User: I have a target and a small designed binder, and I want to learn what makes the binder better.
Target, a DUF4416 family protein from Aquificota: MKSLLLFALMWKDKENLEKVENHLKKFYGQFLIETAPFELPYSKYYFEEMGYPLFKKFVAVNYLTTHLNLANIKKHCMFIEDKYRNNRNRTVNIDPILVDEEKVLVATKKYRGNRIQIDKDIFVEIELWYHDKEFKSFLWTYLDYKENTEFFKKARKLLKKLKKEGKTS
Starting binder, 66 residues: MFEKLSKEEQDKVLDIMFKLNNLNKFAAAYSILEQGSDEVVESFVKDGTISKEDGEFLKKVVKKLR

This is the structural model for those sequences.
Amino acid sequence: MKSLLLFALMWKDKENLEKVENHLKKFYGQFLIETAPFELPYSKYYFEEMGYPLFKKFVAVNYLTTHLNLANIKKHCMFIEDKYRNNRNRTVNIDPILVDEEKVLVATKKYRGNRIQIDKDIFVEIELWYHDKEFKSFLWTYLDYKENTEFFKKARKLLKKLKKEGKTS
Amino acid sequence: MFEKLSKEEQDKVLDIMFKLNNLNKFAAAYSILEQGSDEVVESFVKDGTISKEDGEFLKKVVKKLR
Repeated sequence: MKSLLLFALMWKDKENLEKVENHLKKFYGQFLIETAPFELPYSKYYFEEMGYPLFKKFVAVNYLTTHLNLANIKKHCMFIEDKYRNNRNRTVNIDPILVDEEKVLVATKKYRGNRIQIDKDIFVEIELWYHDKEFKSFLWTYLDYKENTEFFKKARKLLKKLKKEGKTS
Repeated sequence: MFEKLSKEEQDKVLDIMFKLNNLNKFAAAYSILEQGSDEVVESFVKDGTISKEDGEFLKKVVKKLR
């Protein structure tokens, strides 16, 4: 069961964002599509650590993987974040996302009752569900995912195209 | 996970892990740090995944984390 790898990238420091992007591209592959950057609404958690304003975008990467790898990708994202800390604070936040044909998944270290543990201190949350030709949101779905369902539909189409090309090769 | 390590040791672990170039190698190295055995570290040195010097450092780190 194949999924397309995406990242939610959030930054205060654009120079460090560019370094993180270069590392992700070397490690995982080129970025196929990305959103325009958008300003993050108020978040006590992130604003206290990283400052404000904060910007965020979604990128889809030319990398097929499975749900079994999500925890290890999250661990890798955390190691990349740690490389680019200013003192003790992150300058870039990297959340790995998997899009398969039916759903959008995100990994997090924060527990909530709707989240399933997939490794020590790592949890997965379903943000969107594909039904009736649309990605549908849940009560818990983050606002930026709700506002970008068309981007995730594009990522889903790319996944299907890449799976078809891999079978032909 | 690295509470028992000095800041310098933590930074060096990050540098070693940051040099790894694929997810399977990254995941294997991460599991060394969590569960650690000298045998796995030596396997990585033998196959060129990490240098001898980094391997010796990782063995020391694994011992401290236990």
Where do they meet?

Model: The binder sits mainly on target helices, around H23, F27, N69, N72, I73, K75, H76, F79, I80, D82 and K83. That surface mixes greasy side chains with a good deal of positive charge. On the binder, helix 1 supplies L14, M17 and F18, with D15 paired to the target's K83. Helix 2 supplies L23, F26, A27 and Y30, and F2 adds a contact from a loop. Everything here, structures and effects alike, is a model's prediction: plausible, but untested in the laboratory.

User: Take M17→E and Y30→Q together. M17 is on helix 1 and Y30 on helix 2. What happens?

Model: This design is inferior by the score, so the working design stays as it is. M17 rests on the target's F79, and Y30 covers K75 and F79. The model can't place either replacement reliably. A likely reason is that both changes put polar or charged groups where greasy ones met F79, but the pair can't be split into separate effects.

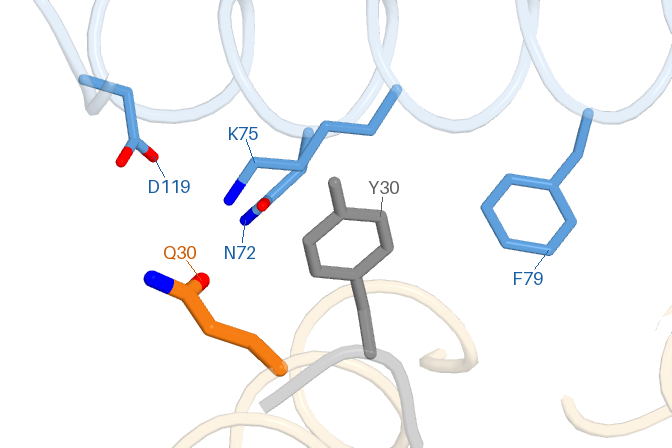
Y30→Q, with the old side chain gray, the new one orange and the target's N72, K75, F79 and D119 blue, laid onto the earlier pose. These views use one predicted model apiece and draw its polar contacts as dashes; a bond that most other predictions lack is treated as absent in the text.

User: And L20→H, in the loop between helices 1 and 2?

Model: It is predicted to diminish binding, and L20 is kept. L20 only grazes the target's F27, and the histidine has no dependable placement. Histidine is more polar than leucine, which may suit this spot less, though so light a contact explains little.

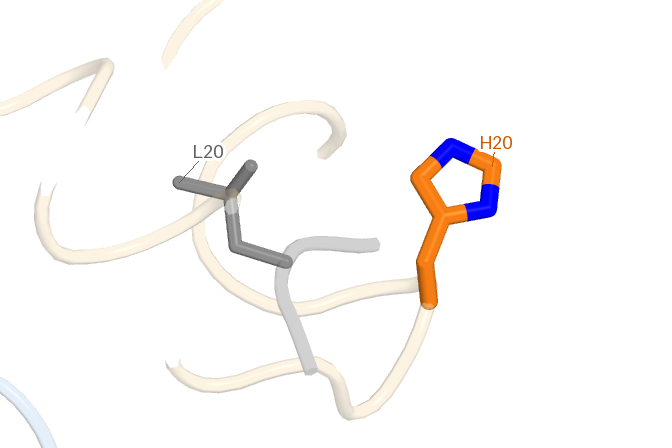
L20→H laid onto the earlier pose, with no target residue close enough to be drawn.

User: What about L14→N on helix 1?

Model: By the score, this design is inferior to the working design, which keeps L14. The leucine lies against the target's F79 and D82; no trustworthy position emerges for the asparagine. Presumably a polar side chain is a poor partner for the ring of F79.

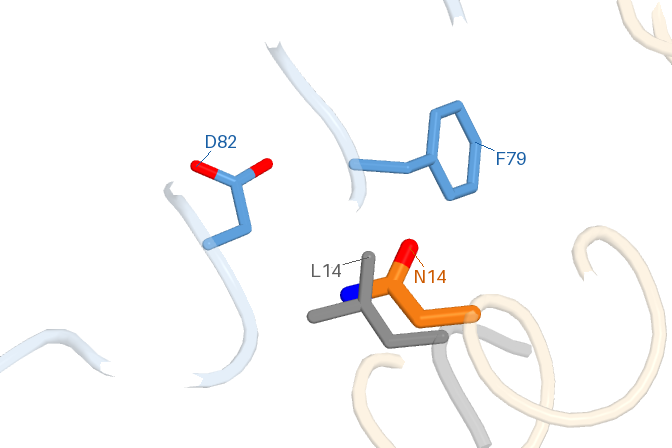
L14→N beside the target's F79 and D82, laid onto the earlier pose.

User: Next, N22→K, in the same loop as L20.

Model: Binding is predicted to diminish, so N22 remains. The asparagine makes only slight contact with the target's F27, and the lysine's own contacts are uncertain. One plausible cause is charge: the target's K26 is nearby, and like charges repel.

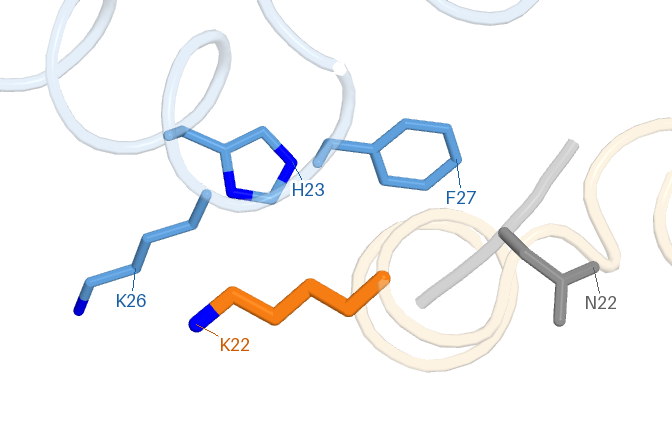
N22→K near the target's H23, K26 and F27, laid onto the earlier pose.

User: Now V13→M with M17→V, both on helix 1. Does trading sizes matter?

Model: The paired change is inferior by the score and is not carried forward. V13 lightly touches the target's F79, while M17 rests on it more fully. Neither new side chain is placed with confidence. Both stay greasy, so polarity is not the issue; the shorter valine at 17 may cover F79 less well, but the two effects can't be separated.

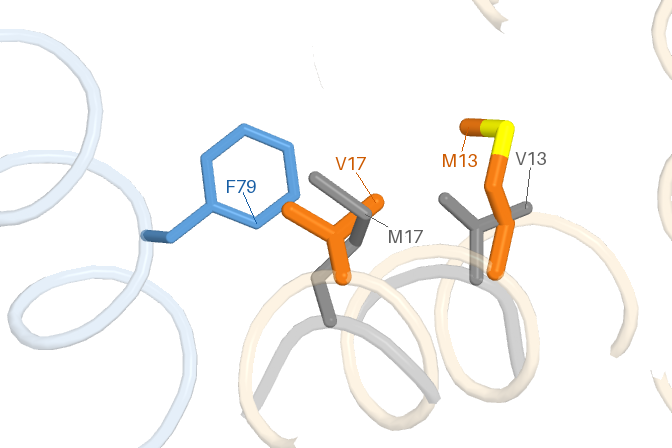
V13→M and M17→V facing the target's F79, laid onto the earlier pose.

User: L23→E, at helix 2?

Model: This one is predicted to diminish binding, and L23 stays. The leucine nestles against the target's N69, N72 and I73. What the glutamate would touch is unclear, but a negative charge is probably a bad exchange for a greasy side chain beside I73.

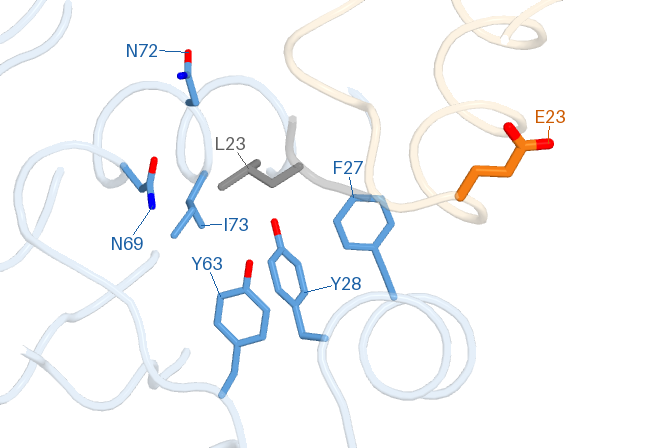
L23→E among the target's F27, Y28, Y63, N69, N72 and I73, laid onto the earlier pose.

User: Back to position 14, this time L14→F.

Model: This design is superior by the score, and F14 joins the working design. The leucine touches the target's F79 and D82; the phenylalanine keeps both and adds K83. Nearby, binder F18 gains F79 but loses Y84, L23 gains F27, and D15 gives up its salt bridge with K83. The larger aromatic side chain probably offers more surface to F79, enough in the model to outweigh the lost charge pair.

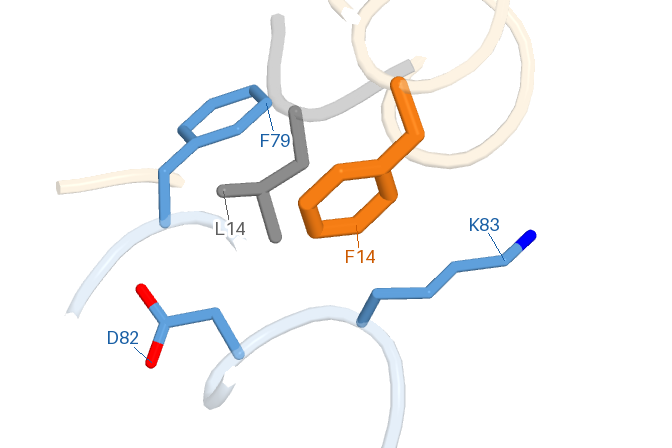
L14→F against the target's F79, D82 and K83.

User: Then N21→W, in the loop beside L20 and N22?

Model: Binding is predicted to diminish greatly, so the working design keeps N21. The asparagine barely meets the target's F27, and the tryptophan can't be positioned with any certainty. Its bulk may be too much for this tight turn between helices, a guess based on size alone.

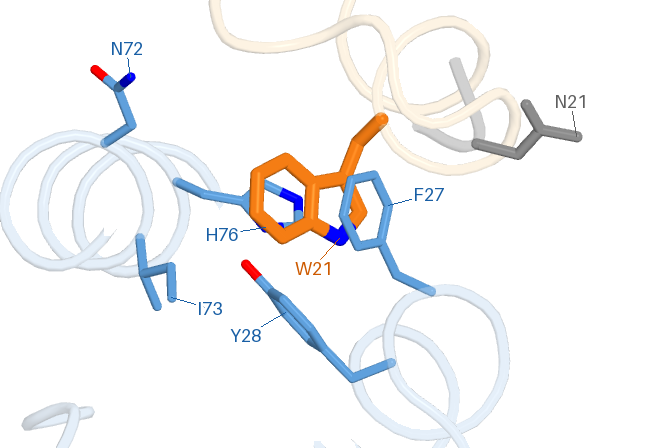
N21→W near the target's F27, Y28, N72, I73 and H76, laid onto the earlier pose.

User: What does F44→K do, over on helix 3?

Model: It is predicted to boost binding, and K44 is carried forward. Neither the phenylalanine nor the lysine holds a steady contact with the target, so the interface doesn't explain the gain. Swapping a greasy side chain for a charged one could suit the binder itself, but that is unproven.

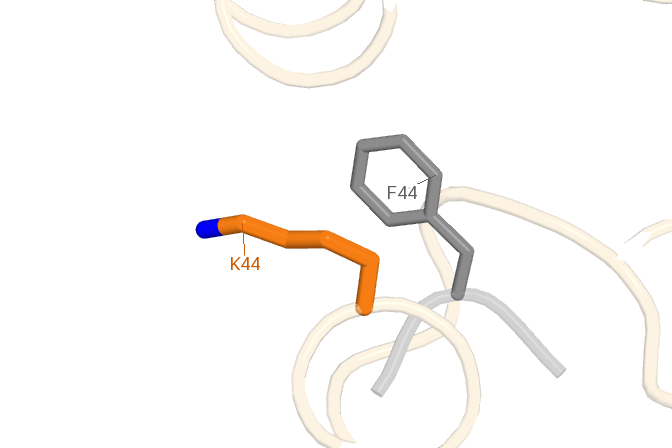
F44→K on the binder's helix 3, with no target residue close enough to be drawn.

User: And I50→L, in a loop?

Model: The change is superior by the score, and L50 enters the working design. Position 50 has no lasting contact with the target before or after. Isoleucine and leucine are equally greasy and differ only in shape, so any benefit probably lies within the binder; the contacts leave it unexplained.

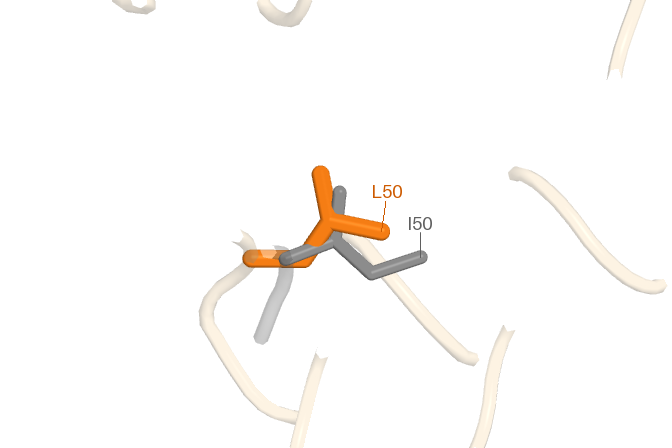
I50→L in a binder loop, with no target residue close enough to be drawn.

User: Try A29→L on helix 2 with L58→F on helix 4.

Model: Together they are predicted to boost binding, and both L29 and F58 are kept. Neither position steadily touches the target, whichever side chain it carries. Both changes add greasy bulk, which may help the binder hold its shape, but nothing shows which of the two matters.

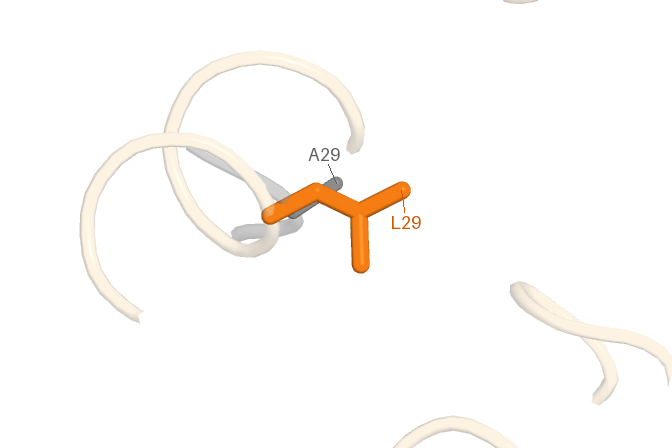
A29→L and L58→F within the binder, with no target residue close enough to be drawn.

User: How about E3→Y, near the start of the chain?

Model: By the score it is roughly level with the working design, which therefore keeps E3. The glutamate has no steady partner, whereas the tyrosine settles against the target's R88. A new contact doesn't guarantee a gain; here, losing a negative charge near a basic residue may offset it.

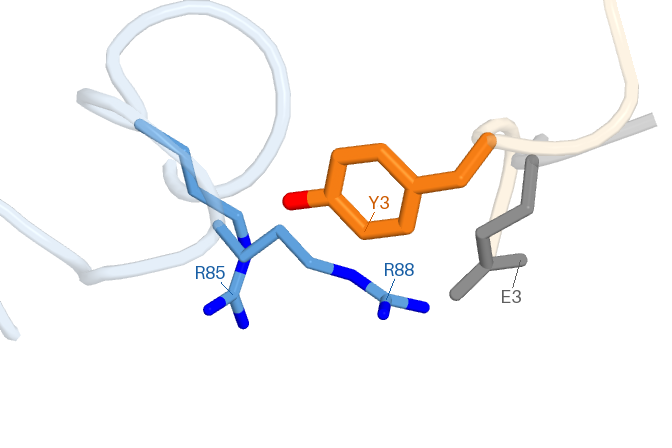
E3→Y beside the target's R85 and R88.

User: Now M17→I and F18→V together on helix 1.

Model: The pair is far inferior by the score, and M17 and F18 both stay. M17 rests on the target's F79, while F18 reaches H23, F79, I80 and K83. The model settles on no reliable arrangement for the replacements. Valine is much smaller than phenylalanine and lacks its ring, a likely part of the loss, though this design alone can't divide the blame.

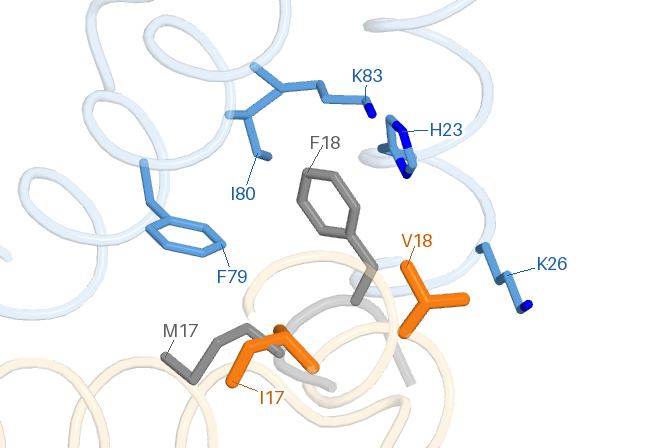
M17→I and F18→V near the target's H23, K26, F79, I80 and K83, laid onto the earlier pose.

User: What if position 18 keeps a ring, with F18→Y alone?

Model: Binding is predicted to diminish greatly, and F18 is retained. The phenylalanine's contacts with the target's H23, F79, I80 and K83 are not confidently replaced. Tyrosine is aromatic too, so the added polar hydroxyl is the likely problem.

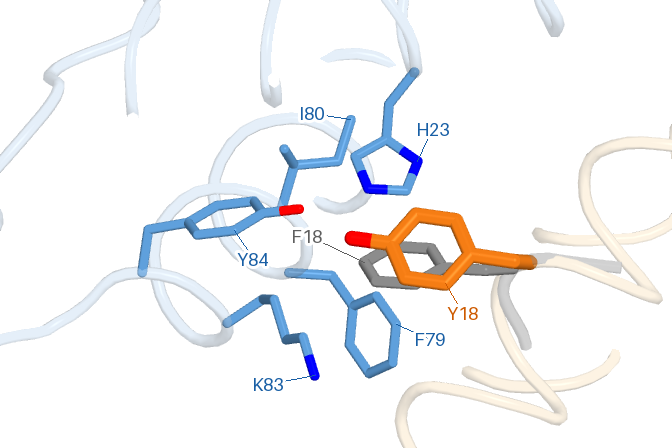
F18→Y among the target's H23, F79, I80, K83 and Y84, laid onto the earlier pose.

User: And F18→N?

Model: This design is also far inferior by the score, leaving F18 in place. The same four target residues, H23, F79, I80 and K83, lose a well-defined partner. Asparagine is smaller, polar and without a ring, so it probably can't fill the phenylalanine's role.

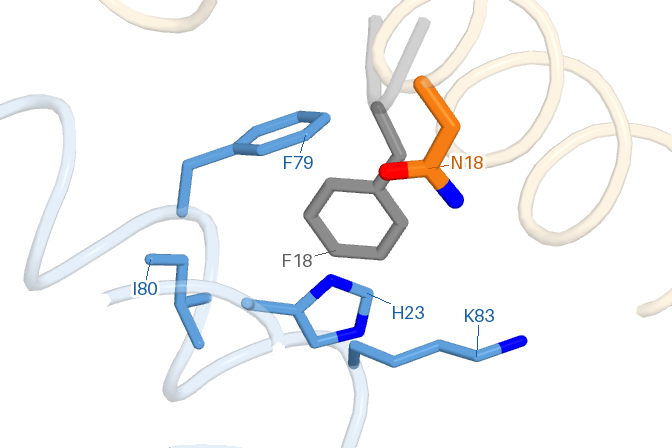
F18→N facing the target's H23, F79, I80 and K83, laid onto the earlier pose.

User: Consider F26→L on helix 2.

Model: It is predicted to diminish binding, so F26 stays. The phenylalanine covers the target's K75, H76 and F79; the leucine holds only H76. Elsewhere, F2 gains D82, E3 gains R88 and L23 gains H76, but E34 loses its salt bridge with K75. Leucine is greasy yet lacks the aromatic ring, which probably costs contact with F79.

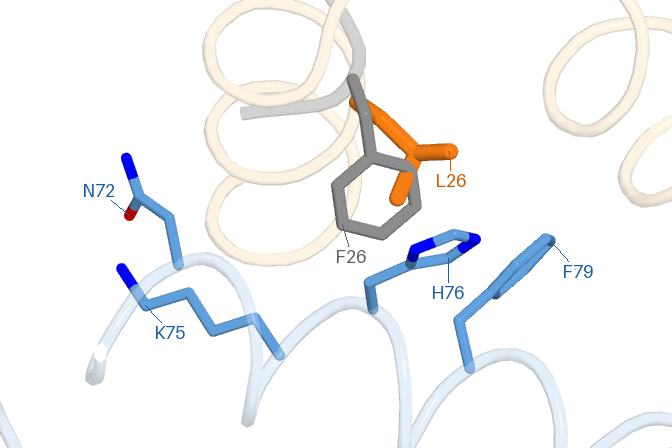
F26→L beside the target's N72, K75, H76 and F79.

User: So which design stands best?

Model: The one carrying L14→F, A29→L, F44→K, I50→L and L58→F. It is far superior to the start by the score, and its interface is modelled with confidence.
Best design: MFEKLSKEEQDKVFDIMFKLNNLNKFAALYSILEQGSDEVVESKVKDGTLSKEDGEFFKKVVKKLR

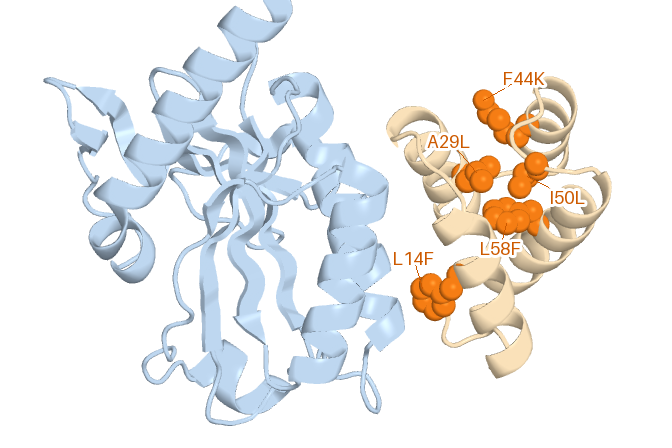
The whole complex, target pale blue and binder pale orange, with the changed side chains F14, L29, K44, L50 and F58 as orange spheres.

User: What, then, does this target want from a binder?

Model: The predictions favor a greasy, largely aromatic face centered on the target's F79. F18 is the clearest case: tyrosine and asparagine each fare far worse, as does valine when paired with a change at 17. Position 14 favors phenylalanine over leucine, and leucine over asparagine. Position 26 favors phenylalanine over leucine, and 23 favors leucine over glutamate.

M17 seems worth keeping, since designs with glutamate, valine or isoleucine there all fare worse, but each carries a second change. The case for Y30 is similarly tentative.

In the loop at 20 to 22, the predictions disfavor histidine, tryptophan and lysine at the respective positions. The target's lysines can welcome a negative partner, as E34 does with K75, yet losing D15's pairing with K83 doesn't prevent a gain. Finally, changes away from the interface, at 44, 50, and 29 with 58, are also predicted to help, for reasons the contacts don't reveal.